# Tuning a nanobody against an NADH dehydrogenase

The target is an NADH dehydrogenase from Verrucomicrobiota, though the sequence used here may be only one domain of the protein. The binder is a nanobody, a single antibody domain of 113 residues.

Target sequence: MQPLSNQTLEAIGKLVMQYPQPKSAIVPILHVLQKELWSINLDVLSFVSDMLSLPLLEVESVASFYPDFSRTQVARYDIRVCRSIACGMQESNRVAEILLHKLGCPAFGLPSADNNYSVDFCECLACCDQGPNVKINHAVFHKITPEKANAFVEYIKNEFLYNEPSS

Starting nanobody: DVQLQASGGGSVQAGGSLRLSCVASQNISNLPILGWYRQVPGSQRERVALINIFGNKYAGSVEGRFTISRDNAKNSIYLQMNNLKPEDSAVYYCRASDPRVYWGQGTQVTVSS

Co-folded model of the target and the binder:
């Protein structure tokens, strides 16, 4: 686990000032931390507890309500294809299989041999009307159809292994 | 890795003062969380004082009596404990986080009535 960047610390500071109650900032802070860290482990939860001056059990309880925070990243780039009910009747499964094969992953949830990529599914990304949706770490890409999947693979391999939207 | 060494504990009469020191193995100026915890046998460690990006924070039981401070040039964290009470008797641990958690070894504080 690496030390946090100054930009991440500044973002946390701004989030705390936006929320009148410290406990309301727990989830936004965890999202910011998850952009930089591979997992939200006990040390990270303790850090949030100290940053907000809240009991650790309160931070743990809030975090446990959101399954995304229990995920451990197994590759440099964690690629998730939306598989909600609204998206699941679309071409999302075909997109996921193309990505899995073309990125060299042996199975869903398992990393490629170079540990650069993993492909799996996630629940709704709140953008199902723009599906198929693909999330890479924290960035969401819309309208990634099976017809576009090969070009998208080349984008992933050639541009770089993360694409941070301005946020 | 940050290694922390705590010192300054001892025995003192009620109403007395002690100053705990904690020396870090590397530069603390970029560590966003620094603090002191204490533990009485049979209980969980409790937060006593910390420094975060918003300032110094204290447990209600020690506010007004204890002061946390830092000296970045000496890579040191201090806890000035005034008007000590028997209930302040505990093993005191310094702590840092970035977000990885680092603990010092404990230093015993014993306050006699």
């Amino acid at each position: 686990m690496q030390p946090l960047s100054n930009q991440t610390l500044e973002a946390i500071g701004k989030l705390v000032m936006q929320y009148p109650q410290p406990k309301s900032a727990i989830v936004p802070i965890l999202h910011v931390l998850q952009k930089e860290l591979w997992s939200i482990n006990l040390d990270v939860l303790s850090f949030v507890s100290d940053m907000l001056s809240l009991p650790l059990l309160e931070v743990e309880s809030v975090a446990s309500f959101y399954p995304d925070f229990s995920r451990t990243q197994v590759a440099r780039y964690d690629i998730r294809v939306c598989r909600s009910i609204a998206c699941g009747m679309q071409e999302s499964n075909r997109v996921a299989e193309i990505l899995l094969h073309k990125l060299g992953c042996p199975a869903f949830g398992l990393p490629s041999a170079d540990n650069n990529y993993s492909v799996d599914f996630c629940e709704c990304l709140a953008c199902c009307d723009q599906g198929p949706n693909v999330k890479i770490n924290h960035a969401v890409f819309h309208k990634i159809t099976p017809e576009k999947a090969n070009a998208f693979v080349e984008y992933i391999k050639n541009e770089f292994l993360y694409n941070e939207p301005s946020s | 890795d940050v290694q922390l060494q705590a010192s300054g504990g001892g025995s003192v009469q009620a109403g007395g003062s002690l100053r705990l020191s904690c020396v870090a193995s590397q530069n603390i100026s970029n560590l966003p969380i620094l603090g002191w915890y204490r533990q009485v046998p049979g209980s969980q460690r409790e937060r006593v004082a910390l420094i975060n990006i918003f300032g110094n924070k204290y447990a209600g039981s020690v506010e007004g009596r204890f002061t946390i401070s830092r000296d970045n040039a000496k890579n040191s964290i201090y806890l000035q404990m005034n008007n000590l009470k028997p209930e302040d008797s505990a093993v005191y641990y310094c702590r840092a986080s970035d977000p990885r958690v680092y603990w010092g070894q404990g230093t015993q504080v014993t306050v006699s009535s």

The site lies near the target's N-terminus. It takes in the opening loop from M1 to L4, a helical stretch carrying L9 and V16, and another carrying D43, V44, F47, D50 and M51. At the start, the nanobody's CDR1 loop rests on L9 and F47, CDR2 sits around M51, and CDR3 meets the opening loop. Nanobody residues are numbered sequentially along the chain, rather than by an antibody scheme.

Nobody has measured binding here: every structure and outcome is a computer prediction. Each variant is built on, and compared with, the best design so far, which we call the parent.

## 1. R100L

Predicted binding with R100L worsens sharply. The nanobody's R100, in CDR3, only grazes the target's M1 and D43, yet with leucine in its place the model cannot settle on a binding position. Losing a positive charge near the acidic D43 may matter, but such light contacts do not explain so large a drop.

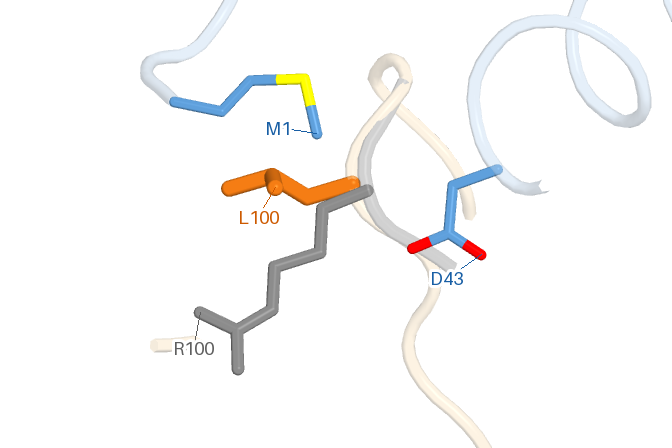
R100L near the target's M1 and D43, with the old side chain in gray, the new one in orange and target residues in blue. In every panel, a dashed line is a polar contact in that particular model; a bond that most other predictions lack is treated as absent in the text.

## 2. F54Y

In silico, the F54Y variant's affinity declines relative to the parent. In CDR2, F54 lies against the target's G13, V16 and M51. Tyrosine keeps V16 but trades G13 and M51 for L52. Elsewhere some contacts form, while the nanobody's V101 loses its backbone hydrogen bond to the target's D43. The added hydroxyl has no evident partner in this pose, which may make it costly on a nonpolar surface.

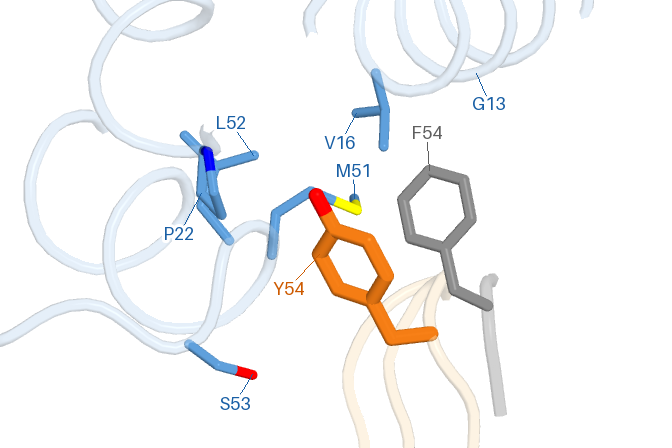
F54Y with the target's G13, V16, M51 and L52.

## 3. I33T and L50I

Here's what I33T and L50I do to this binder: they lower its predicted affinity. In CDR1, I33 touches the target's F47, D50 and M51, and the smaller, more polar threonine no longer reaches M51. The nanobody's position 50, in CDR2, rests on the target's D50 with either side chain. Thinner hydrophobic cover at 33 is a plausible cause, though the mutations are not tested separately.

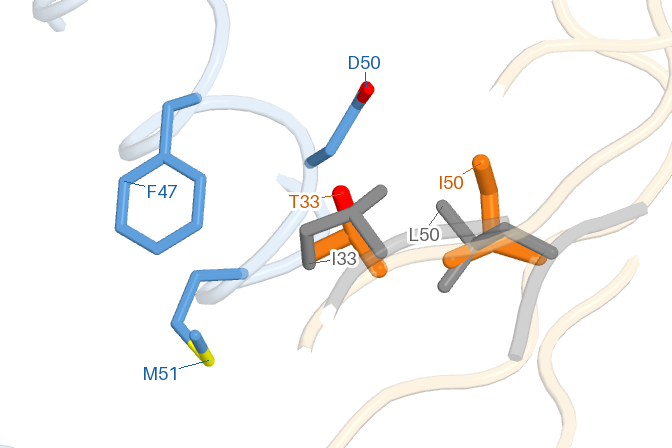
I33T and L50I beside the target's F47, D50 and M51.

## 4. K57W and S97F

Checked in silico, K57W with S97F looks like a major downgrade. K57 in CDR2 just brushes the target's S53, and S97 in CDR3 does the same to F47. With large aromatic rings at both positions, no reliable complex emerges. Either ring could crowd the interface or disturb its own loop, so a light contact need not mean spare room.

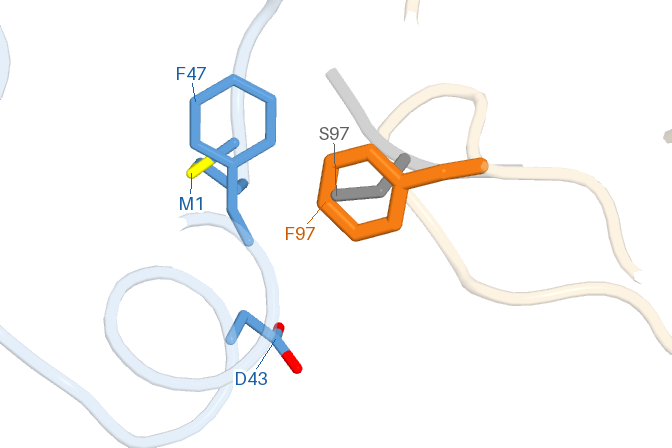
S97F near the target's M1, D43 and F47.

## 5. D98N and P99L

Predicted binding with D98N and P99L improves. In CDR3, P99 sits among the target's M1, L4, V44 and F47, and leucine keeps these while extending to L37. Next door, D98 touches the target's P3 and pairs backbone to backbone with L4. N98 touches P3, L4 and L9 and hydrogen-bonds to the L4 backbone.

Leucine probably fills the hydrophobic hollow more fully, and a neutral amide may suit these nonpolar surroundings better than a carboxylate, but neither can take sole credit. The nanobody also gains contacts around the target's V16, M51 and S53, while its framework residues Y37 and R47 lose hydrogen bonds to D50 and S49 respectively. Both mutations are carried forward.

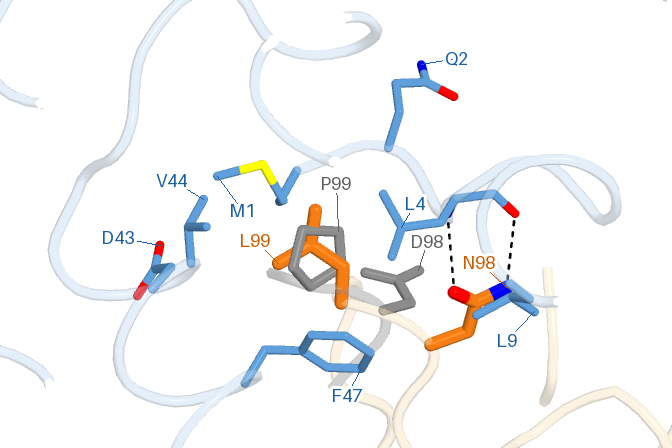
P99L and D98N among the target's M1, L4, L9, V44 and F47.

## 6. I53V and L99T

In silico, the affinity of the I53V and L99T variant falls far below the parent's. I53 in CDR2 lies on the target's V16 and M51, while L99 occupies the hollow beside F47. With both shortened, the model finds no convincing way to dock the nanobody. Putting a small, polar threonine into that greasy hollow is the more drastic change and the likelier cause.

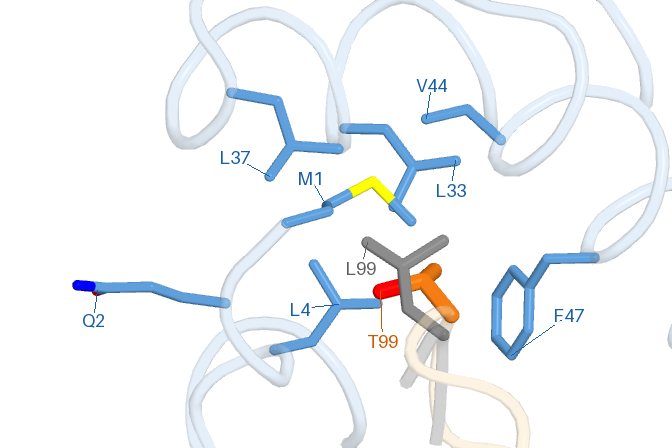
L99T with the target's M1, L4, L37, V44 and F47.

## 7. N30Y and I33V

Here's what N30Y and I33V do to this binder: they leave its predicted affinity about the same. In CDR1, N30 skims the target's N6 and L9, and tyrosine skims only L9. V33 retains isoleucine's contacts with F47, D50 and M51, although the nanobody's P32 slips off M51. Valine is about the size of the threonine in variant 3, which hints that staying nonpolar matters more than length at 33. The parent is unchanged.

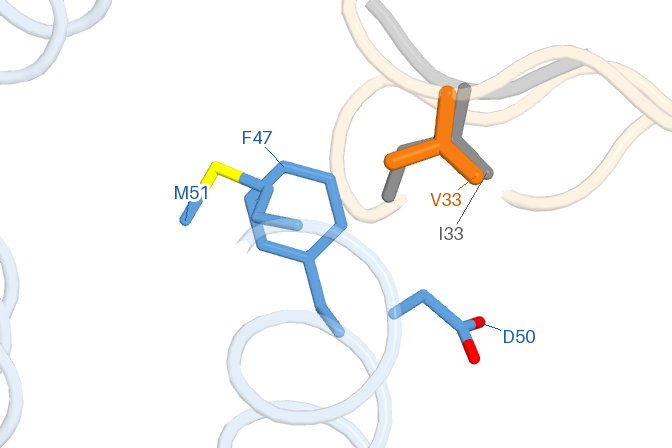
I33V against the target's F47, D50 and M51.

## 8. P32H and I53V

Checked in silico, P32H with I53V looks like a downgrade. The nanobody's P32 nestles against the target's L9, F47 and M51. Histidine gives up that packing for a hydrogen bond to the L9 backbone, probably a poor exchange on a hydrophobic patch. V53 still touches V16 and M51. The complex also holds together with I53V this time, which adds to the suspicion that L99T drove the collapse in variant 6.

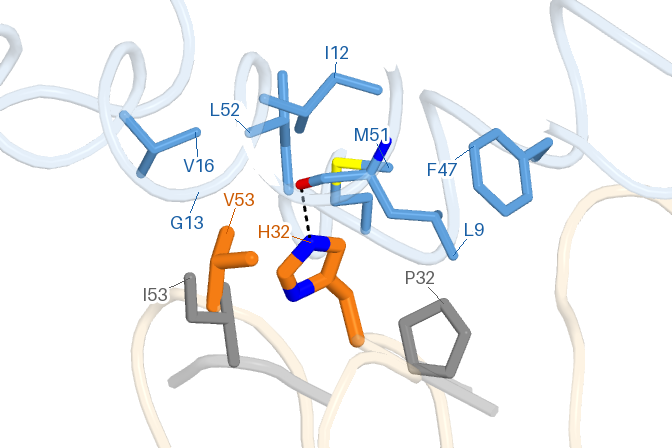
P32H and I53V near the target's L9, V16, F47 and M51.

## 9. I53L and L99F

Predicted binding with I53L and L99F holds roughly level. L53 meets the target's V16 and M51 just as isoleucine does. F99 keeps leucine's partners and adds D43, while the nanobody's R95 loses its salt bridge to the target's D50. The hollow appears to accept an aromatic ring, though opposing effects of the two mutations could be cancelling. This pair is not carried forward.

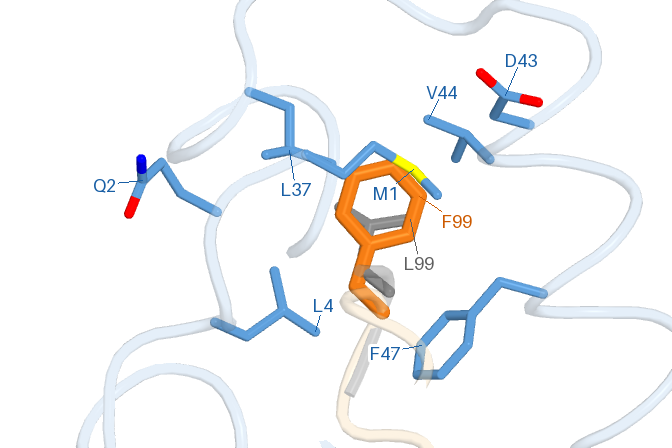
L99F among the target's M1, L4, L37, D43, V44 and F47.

## 10. N30L and I53L

In silico, the affinity of the N30L and I53L variant improves over the parent. Where N30 only skims the surface, L30 settles against the target's N6, L9 and E10. L53 stays on V16 and M51 and now forms a backbone-to-backbone hydrogen bond with M51. The salt bridge from the nanobody's R95 to D50 disappears again, so it seems dispensable.

Leucine at 30 plausibly extends the hydrophobic cover over L9, but the gain belongs to the pair. This variant becomes the parent.

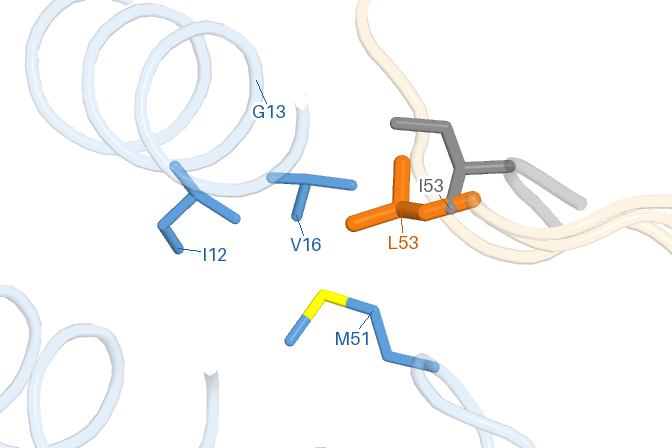
I53L beside the target's I12, G13, V16 and M51.

## 11. L30I

Here's what L30I does to this binder: it lowers predicted affinity. Isoleucine loses the target's E10 and makes only glancing contact with N6 and L9. The nanobody's P32 also leaves M51, and the return of the R95 salt bridge does not compensate. These side chains are isomers, so shape is the likely issue: leucine branches farther from the backbone and seems to fit this helix face better.

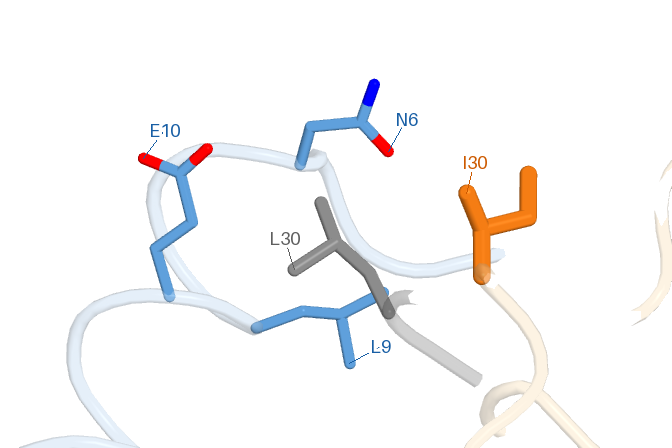
L30I facing the target's N6, L9 and E10.

## 12. L99I and R100K

Checked in silico, L99I with R100K looks like a step down. I99 no longer reaches the target's L37. R100, which in this parent rests on P3, becomes a lysine that merely brushes M1. The nanobody's N98 also loses its backbone pairing with L4, and CDR1 loosens from E10 and M51. Both swaps preserve the general chemistry, suggesting that shape matters in CDR3 too, although the blame cannot be divided.

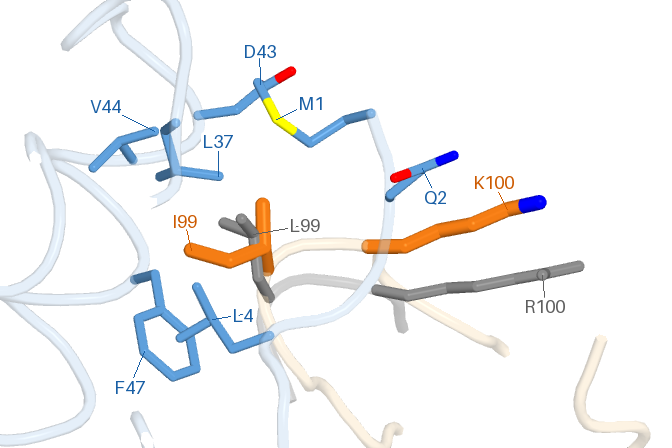
L99I and R100K near the target's M1, L4, L37, V44 and F47.

## 13. F54Y and N98Q

Predicted binding with F54Y and N98Q stays about level. In the current parent, F54 has shifted to lie on the target's V16, P22 and L52. Tyrosine adds P20 and a hydrogen bond to the Y19 backbone, a partner it lacks in variant 2. Q98 still hydrogen-bonds to the target's L4 backbone, but the backbone-to-backbone pairing is gone. A gain at one position may offset a loss at the other, or both may be neutral. The parent stays.

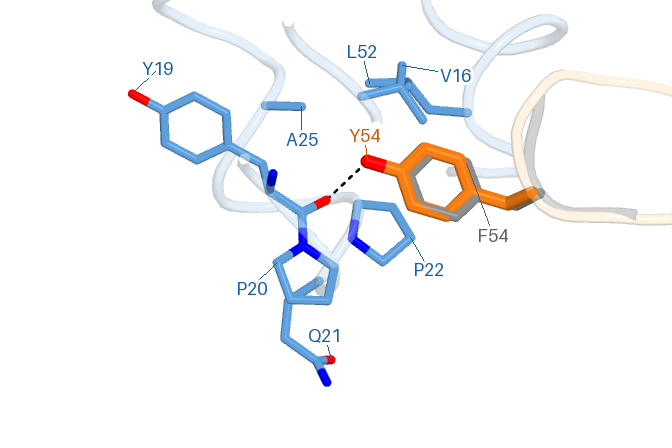
F54Y with the target's V16, Y19, P20, P22 and L52.

## 14. F54I

In silico, the F54I variant's affinity rises above the parent's. Isoleucine keeps the target's P22 and L52 and lets go of V16, so added contacts do not explain the gain. A compact aliphatic side chain may simply sit more easily here than a ring. As this is a lone mutation, the credit is its own, and it is carried forward.

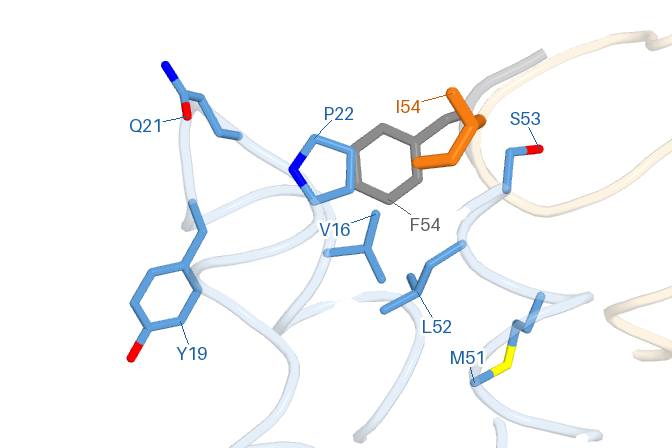
F54I near the target's V16, P22 and L52.

## 15. N52D and Y102P

Here's what N52D and Y102P do to this binder: they cut its predicted affinity drastically. N52 in CDR2 touches the target's M51 and hydrogen-bonds to S53 and the D50 backbone, while Y102 in CDR3 only grazes P3. The variant yields no trustworthy complex. Aspartate lacks asparagine's side-chain hydrogen-bond donor and brings negative charge close to D50, and proline could distort the base of CDR3. Either might be enough.

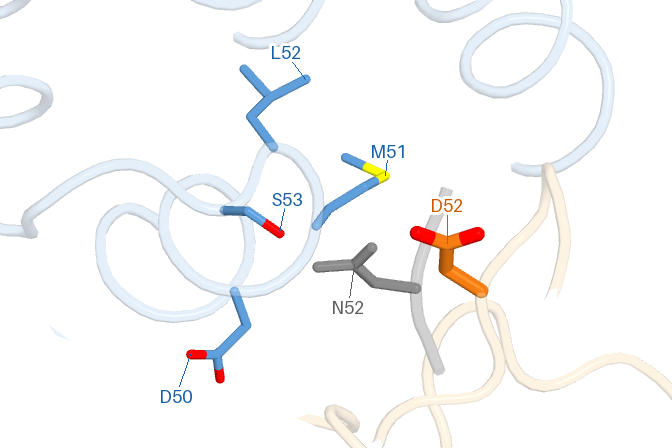
N52D beside the target's D50, M51, L52 and S53.

## What this target wants

The best design is variant 14, which carries N30L, I53L, F54I, D98N and P99L. It is predicted to bind far better than the starting nanobody, and the model is confident in its interface.

Final nanobody: DVQLQASGGGSVQAGGSLRLSCVASQNISLLPILGWYRQVPGSQRERVALINLIGNKYAGSVEGRFTISRDNAKNSIYLQMNNLKPEDSAVYYCRASNLRVYWGQGTQVTVSS

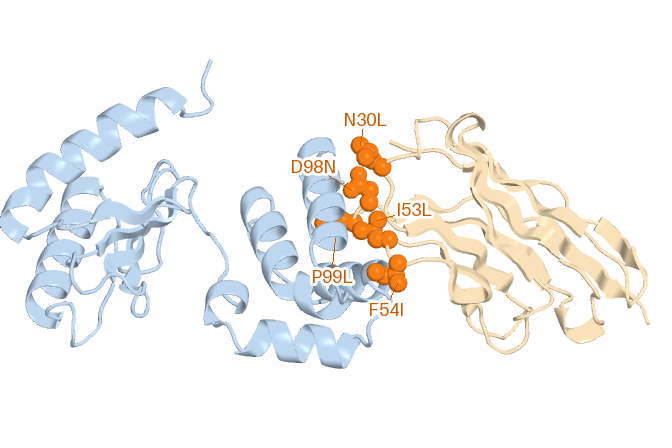
The whole final complex, with the target in pale blue, the nanobody in pale orange and side chains that differ from the start as orange spheres.

The predictions favor well-fitted hydrophobic side chains in all three loops. In CDR1, that means leucine at 30 against the target's N6, L9 and E10, with proline at 32 and isoleucine or valine at 33 over F47 and M51. In CDR2, it means leucine at 53 on V16 and M51, and isoleucine at 54 on P22 and L52. In CDR3, leucine at 99 fills the hollow formed by M1, L4, L37, V44 and F47, where phenylalanine also seems tolerated.

Around this core, the favored design keeps neutral amides that bond to the target's backbone: N52 at D50 and N98 at L4. It also retains R100 on the target's P3 and a salt bridge from framework R47 to D50.

The predictions argue against leucine at 100 and isoleucine at 30. With less certainty, because these were changed in pairs, they also discourage polar residues at 32, 33 and 99, isoleucine at 99, lysine at 100, negative charge at 52, bulky rings at 57 and 97, and proline at 102.